# Tuning an antibody against a phosphopantetheine attachment site

The target is a phosphopantetheine attachment site from Saccharopolyspora.

Target sequence: MRNETALHEIFRGLGVADEEIQADTRLQADLGLDSTEITALELELERRFGVRIDLWSAADFSVADLDVLIEGR

Starting antibody Fv: VH: EVQLVQSGAEVKKPGESLKISCKGSGYTSTKQFIGWVRQMPGKGLEWMGDIQPLVNYIYYSEKFKVQVTISADKSISTAYLQWSSLKASDTAMYYCARGSDDVPKAFVYWGQGTLVTVSS VL: DIVMTQTPLSLSVTPGQPASISCRSSQSLLVEGEEKFFHWYLQKPGQSPQLLIYEVSNRYEGVPDRFSGSGSGTDFTLKISRVEAEDVGVYYCMQNLYGPPTFGQGTKVEIK

None of these antibodies has been made or tested, so every structure and outcome is a prediction.

## Mutant 1: L:E34 and L:Y98

Changing E to R at position L:34 and Y to H at position L:98 is computed to be unfavorable. (H: and L: mark the heavy and light chains, each numbered sequentially; target residues have no prefix.)

In the parent, the best design so far, L:Y98 of CDR-L3 rests against E46, G50 and R52 and shares a backbone hydrogen bond with G50. Histidine trades all this for a hydrogen bond to E46. In CDR-L1, L:R34 reaches the backbone of R48, but L:V31 leaves G50 and L:E32 leaves R48. The new bonds apparently cannot repay the lost packing.

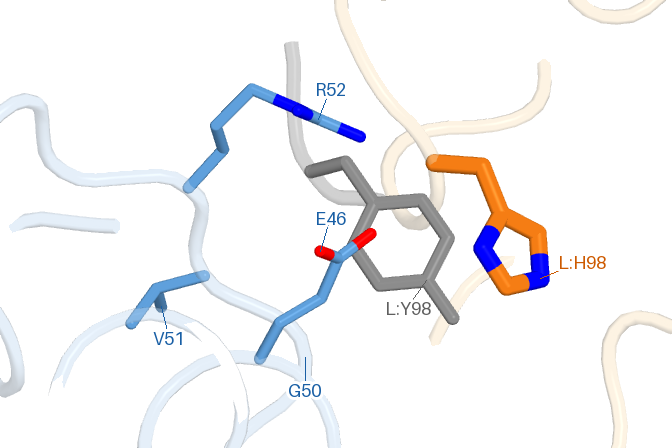
Y to H at position L:98 near E46, G50, V51 and R52, with the old side chain gray, the new one orange and the target blue. In every panel, a dashed line is a polar contact in that particular model; a bond that most other predictions lack is treated as absent in the text.

## Mutant 2: L:E32

With E to D at position L:32, the modelled interface deteriorates. This CDR-L1 glutamate forms a salt bridge with R47 and leans on R48, whereas aspartate only grazes R48. The charge is the same and the side chain one carbon shorter, so reach is the likely problem.

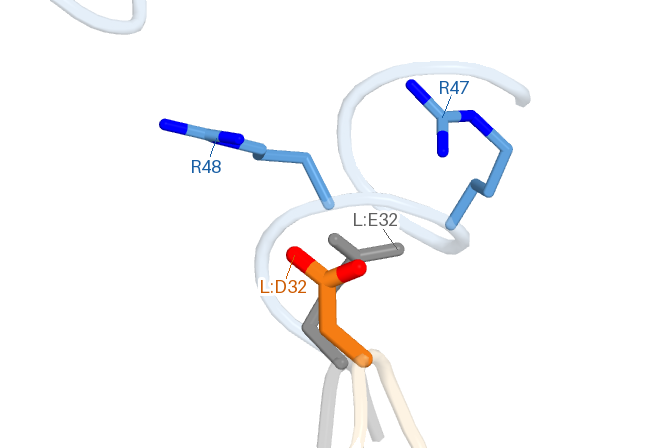
E to D at position L:32, beside R47 and R48.

## Mutant 3: H:F33 and H:V55

Pairing F to Y at position H:33 with V to P at position H:55 underperforms badly in silico. In the parent, H:F33 of CDR-H1 covers L69, G72 and R73, while H:V55 of CDR-H2 nestles among F61, D65, V68 and L69. The mutant cannot be placed reliably on the target. An added hydroxyl could disturb this largely nonpolar patch, or proline could distort the loop, but both explanations are guesses.

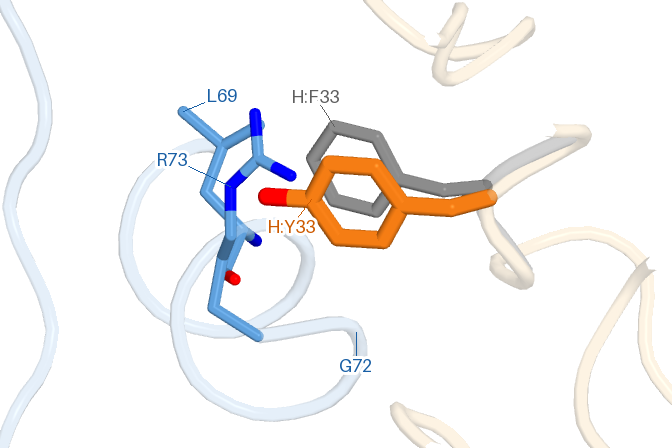
F to Y at position H:33, laid onto the parent's pose near L69, G72 and R73.

## Mutant 4: H:K31 and L:E32

Together, K to W at position H:31 and E to W at position L:32 are computed to be strongly unfavorable. H:K31 of CDR-H1 only brushes V68 in the parent, while L:E32 holds the salt bridge to R47. Losing that charge and adding bulk may both hurt, though there is no dependable mutant complex to confirm it.

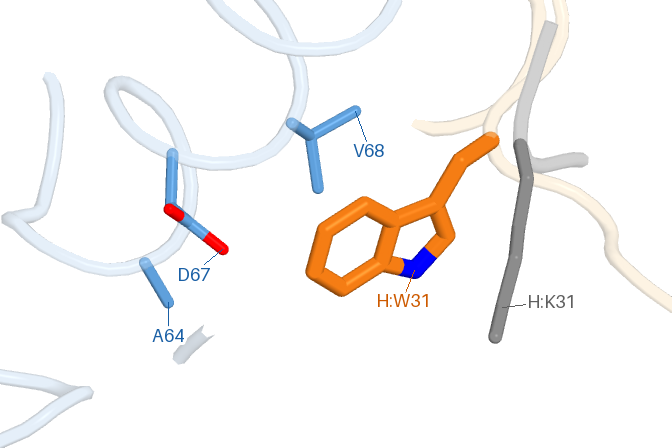
K to W at position H:31, overlaid on the parent's pose with A64, D67 and V68.

## Mutant 5: H:D50 and L:N96

This mutant carries D to E at position H:50 and N to Q at position L:96, and it underperforms in silico. Both longer side chains keep their roles: H:E50 in CDR-H2 pairs with R73, and L:Q96 in CDR-L3 skims it. Elsewhere, H:K31 gains a salt bridge to E71, but H:V55 loses F61 and CDR-L1 loses packing against G50 and R48. The extra length may nudge the target out of position.

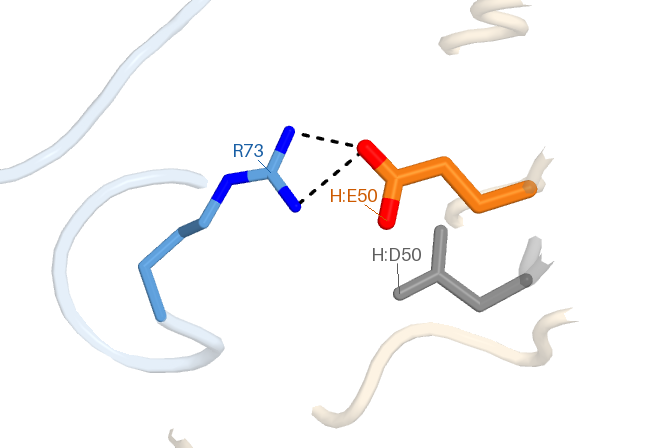
D to E at position H:50, next to R73.

## Mutant 6: H:Q52 and H:K105

After Q to V at position H:52 and K to Q at position H:105, the modelled interface deteriorates. In CDR-H2, valine keeps the glutamine's contact with L69 but gives up V68. In CDR-H3, the lysine lies along R73 and hydrogen bonds to its backbone, while its replacement hardly reaches it. H:F33 also slips off L69 and R73, suggesting a wider loosening.

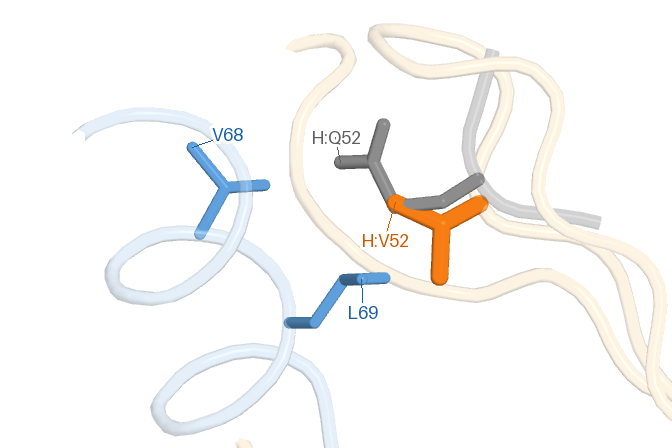
Q to V at position H:52, with V68 and L69.

## Mutant 7: H:L54 and L:F37

Combining L to W at position H:54 with F to Y at position L:37 is computed to be highly unfavorable. The parent sets H:L54 of CDR-H2 against V68 and L:F37 of CDR-L1 against G50. Both replacements are larger, so crowding is plausible, but the predicted complex is too uncertain to show a cause.

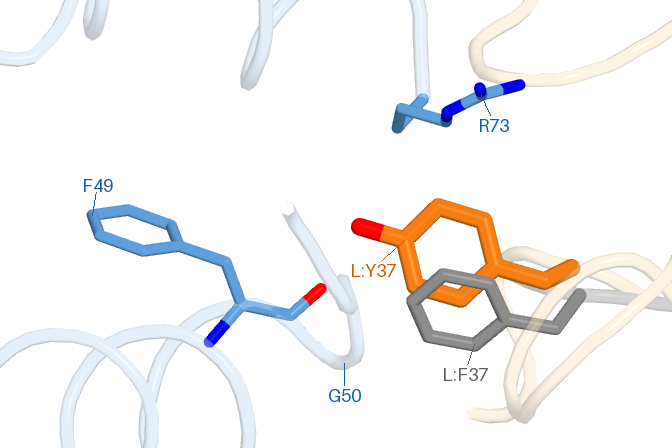
F to Y at position L:37, superimposed on the parent's pose near F49, G50 and R73.

## Mutant 8: L:Y98

On its own, Y to T at position L:98 underperforms in silico. Like histidine in mutant 1, threonine hydrogen bonds to E46 but loses the tyrosine's packing and the backbone bond to G50. The same CDR-L1 contacts with G50 and R48 disappear too, which suggests that the large ring helps seat the neighboring loop.

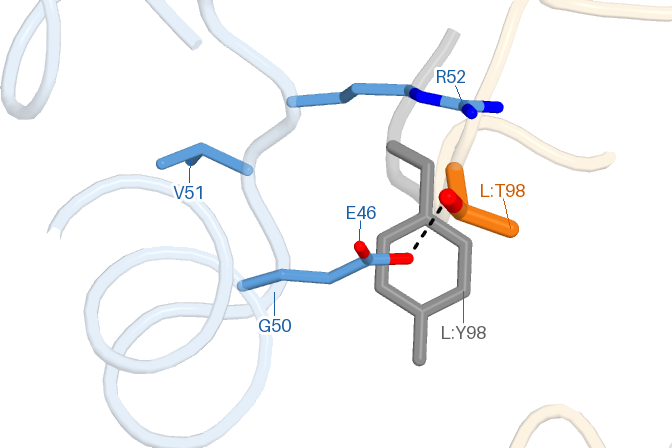
Y to T at position L:98, among E46, G50, V51 and R52.

## Mutant 9: L:P100

With P to L at position L:100, the modelled interface improves. The CDR-L3 proline has no lasting contact with the target, and leucine only lightly meets R52 and R73. Next door, however, the backbone of L:G99 gains a hydrogen bond to R73. Removing proline's rigid ring may free the loop to make it. This mutant becomes the parent.

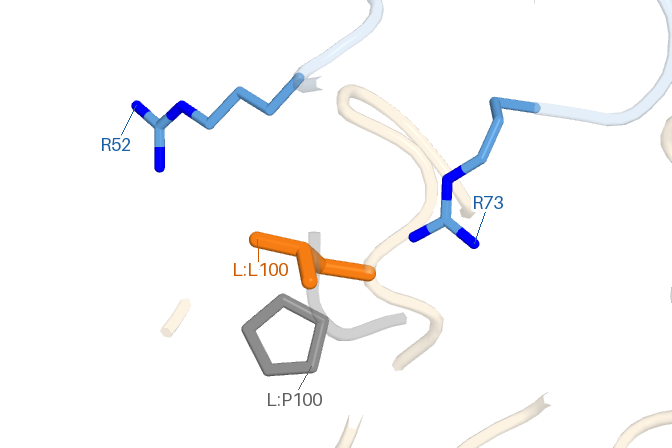
P to L at position L:100, near R52 and R73.

## Mutant 10: H:K31 and H:Q52

Introducing K to Y at position H:31 and Q to N at position H:52 is computed to be unfavorable. Tyrosine sits more fully against V68 than lysine does. The shorter asparagine, though, loses L69 and most of its contact with V68, and H:V55 parts from F61. The effects of the two mutations cannot be separated here.

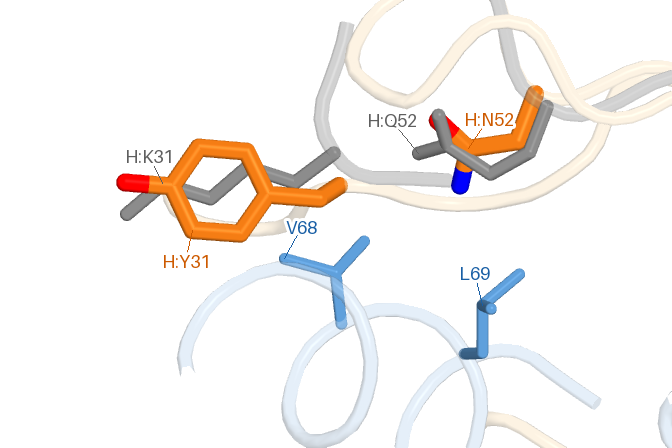
K to Y at position H:31 and Q to N at position H:52, beside V68 and L69.

## Mutant 11: H:Q52 and H:F107

Q to N at position H:52 returns with F to Y at position H:107, and the pair outperforms the parent in silico. Asparagine sheds the same contacts as before, and neither ring at H:107 in CDR-H3 steadily touches the target. H:K31 settles onto V68, and H:Y57 gains packing against R73 as H:K105 loses it. These shifts do not clearly explain the gain. Both mutations carry forward.

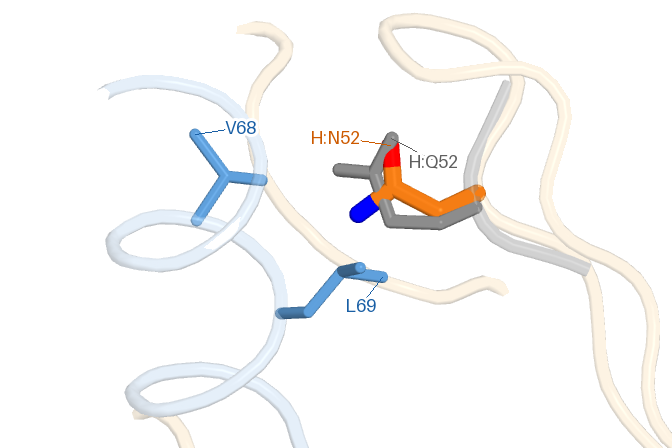
Q to N at position H:52, with V68 and L69.

## Mutant 12: H:Y59 and L:L100

Y to D at position H:59 plus L to E at position L:100 is computed to be roughly neutral. In CDR-H2, aspartate turns a faint contact with R73 into a salt bridge, while L:E100 grazes R52 and no longer R73. H:V55 regains F61, but H:Y57 leaves R73. A new salt bridge need not bring a net benefit, and the parent stays.

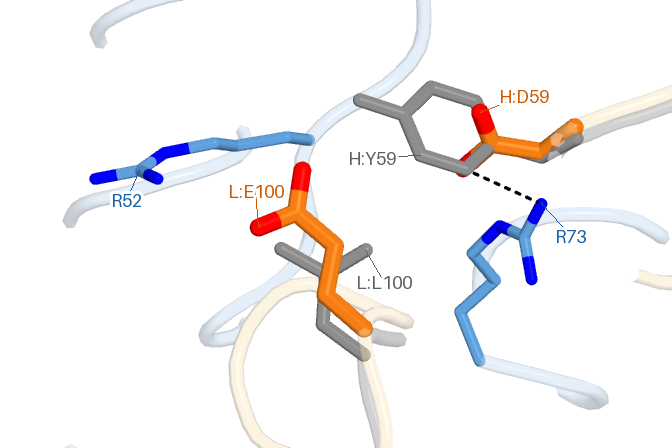
Y to D at position H:59 and L to E at position L:100, near R52 and R73.

## Mutant 13: H:L54 and H:D101

With L to E at position H:54 and D to N at position H:101, the design performs about like the parent in silico. The leucine's contact with V68 is by now marginal, so losing it probably costs little. In CDR-H3, asparagine hydrogen bonds to R2, as the aspartate does through its backbone. This mutant is set aside.

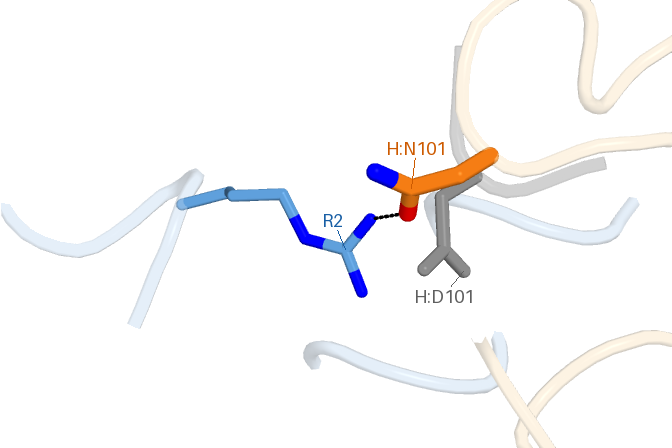
D to N at position H:101, next to R2.

## Mutant 14: H:L54 and L:G99

When L to E at position H:54 comes with G to E at position L:99, the modelled interface improves. This time H:E54 rests on V68. L:E99 gives up the glycine's backbone bond to R73 and just brushes G50.

R73 changes partners, leaving H:F33 and its salt bridge with H:D50 for packing and a backbone hydrogen bond with H:K31. H:N52 also reaches L69. The benefit may come from this rearrangement, since neither glutamate forms a salt bridge with the target. Both mutations are kept.

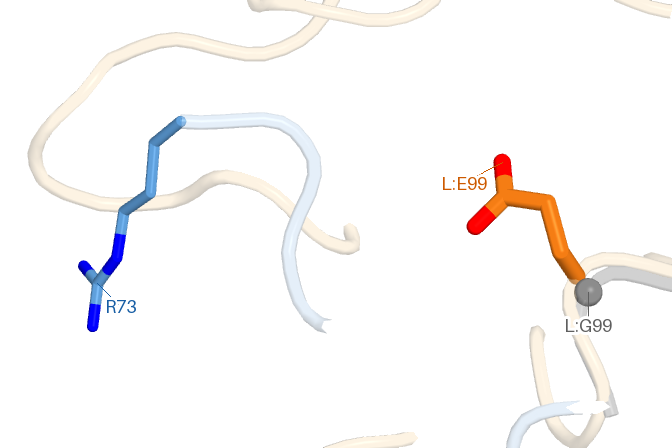
G to E at position L:99, shown with R73.

## Mutant 15: H:Y57 and L:Y98

Changing Y to F at positions H:57 and L:98 makes the modelled interface deteriorate sharply. In the parent, H:Y57 of CDR-H2 lies against I53, F61 and L69 and hydrogen bonds to the backbone of D54, while L:Y98 spans E46, G50 and R52. Only the hydroxyls are removed, yet no trustworthy complex emerges. The bond to D54 is a plausible casualty, but either mutation could be responsible. The parent stands.

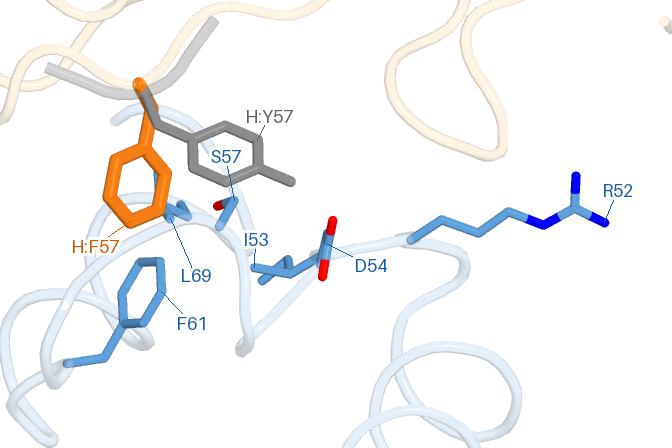
Y to F at position H:57, laid onto the parent's pose near I53, D54, F61 and L69.

## The resulting design

Mutant 14 is the best overall and far outperforms the starting antibody in silico. It carries Q to N at position H:52, L to E at position H:54, F to Y at position H:107, G to E at position L:99 and P to L at position L:100.

Final sequence: VH: EVQLVQSGAEVKKPGESLKISCKGSGYTSTKQFIGWVRQMPGKGLEWMGDINPEVNYIYYSEKFKVQVTISADKSISTAYLQWSSLKASDTAMYYCARGSDDVPKAYVYWGQGTLVTVSS VL: DIVMTQTPLSLSVTPGQPASISCRSSQSLLVEGEEKFFHWYLQKPGQSPQLLIYEVSNRYEGVPDRFSGSGSGTDFTLKISRVEAEDVGVYYCMQNLYELPTFGQGTKVEIK

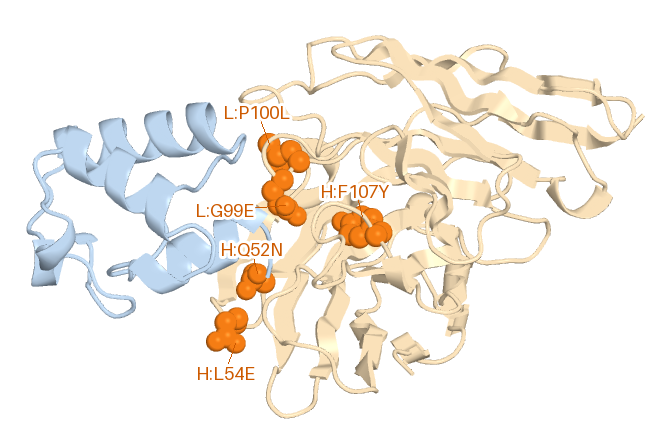
The whole final complex, with the target pale blue, the antibody pale orange and the mutated side chains as orange spheres.

## What this target wants from a binder

The predictions favor nonpolar packing over I53, F61, V68 and L69, supplied by H:F33, the compact H:V55 and H:Y57, which also bonds to the D54 backbone. Around G50 they favor tyrosine at L:98, supported by L:V31 and L:L97.

Complementary charges complete the modelled interface: L:E32 pairs with R47, H:D101 with R2 and L:K36 with E71. Glutamate's length appears important at L:32, whereas H:101 seems to tolerate asparagine. Leucine is favored over proline at L:100, and the other retained mutations are supported only as pairs.

The predictions argue against shortening L:E32 or putting a smaller polar residue at L:98. From paired mutations, they also warn against tryptophans at H:31, H:54 and L:32, proline at H:55, and adding or removing hydroxyls on the contacting aromatic rings. They favor keeping those anchors intact and adjusting the loop residues around them.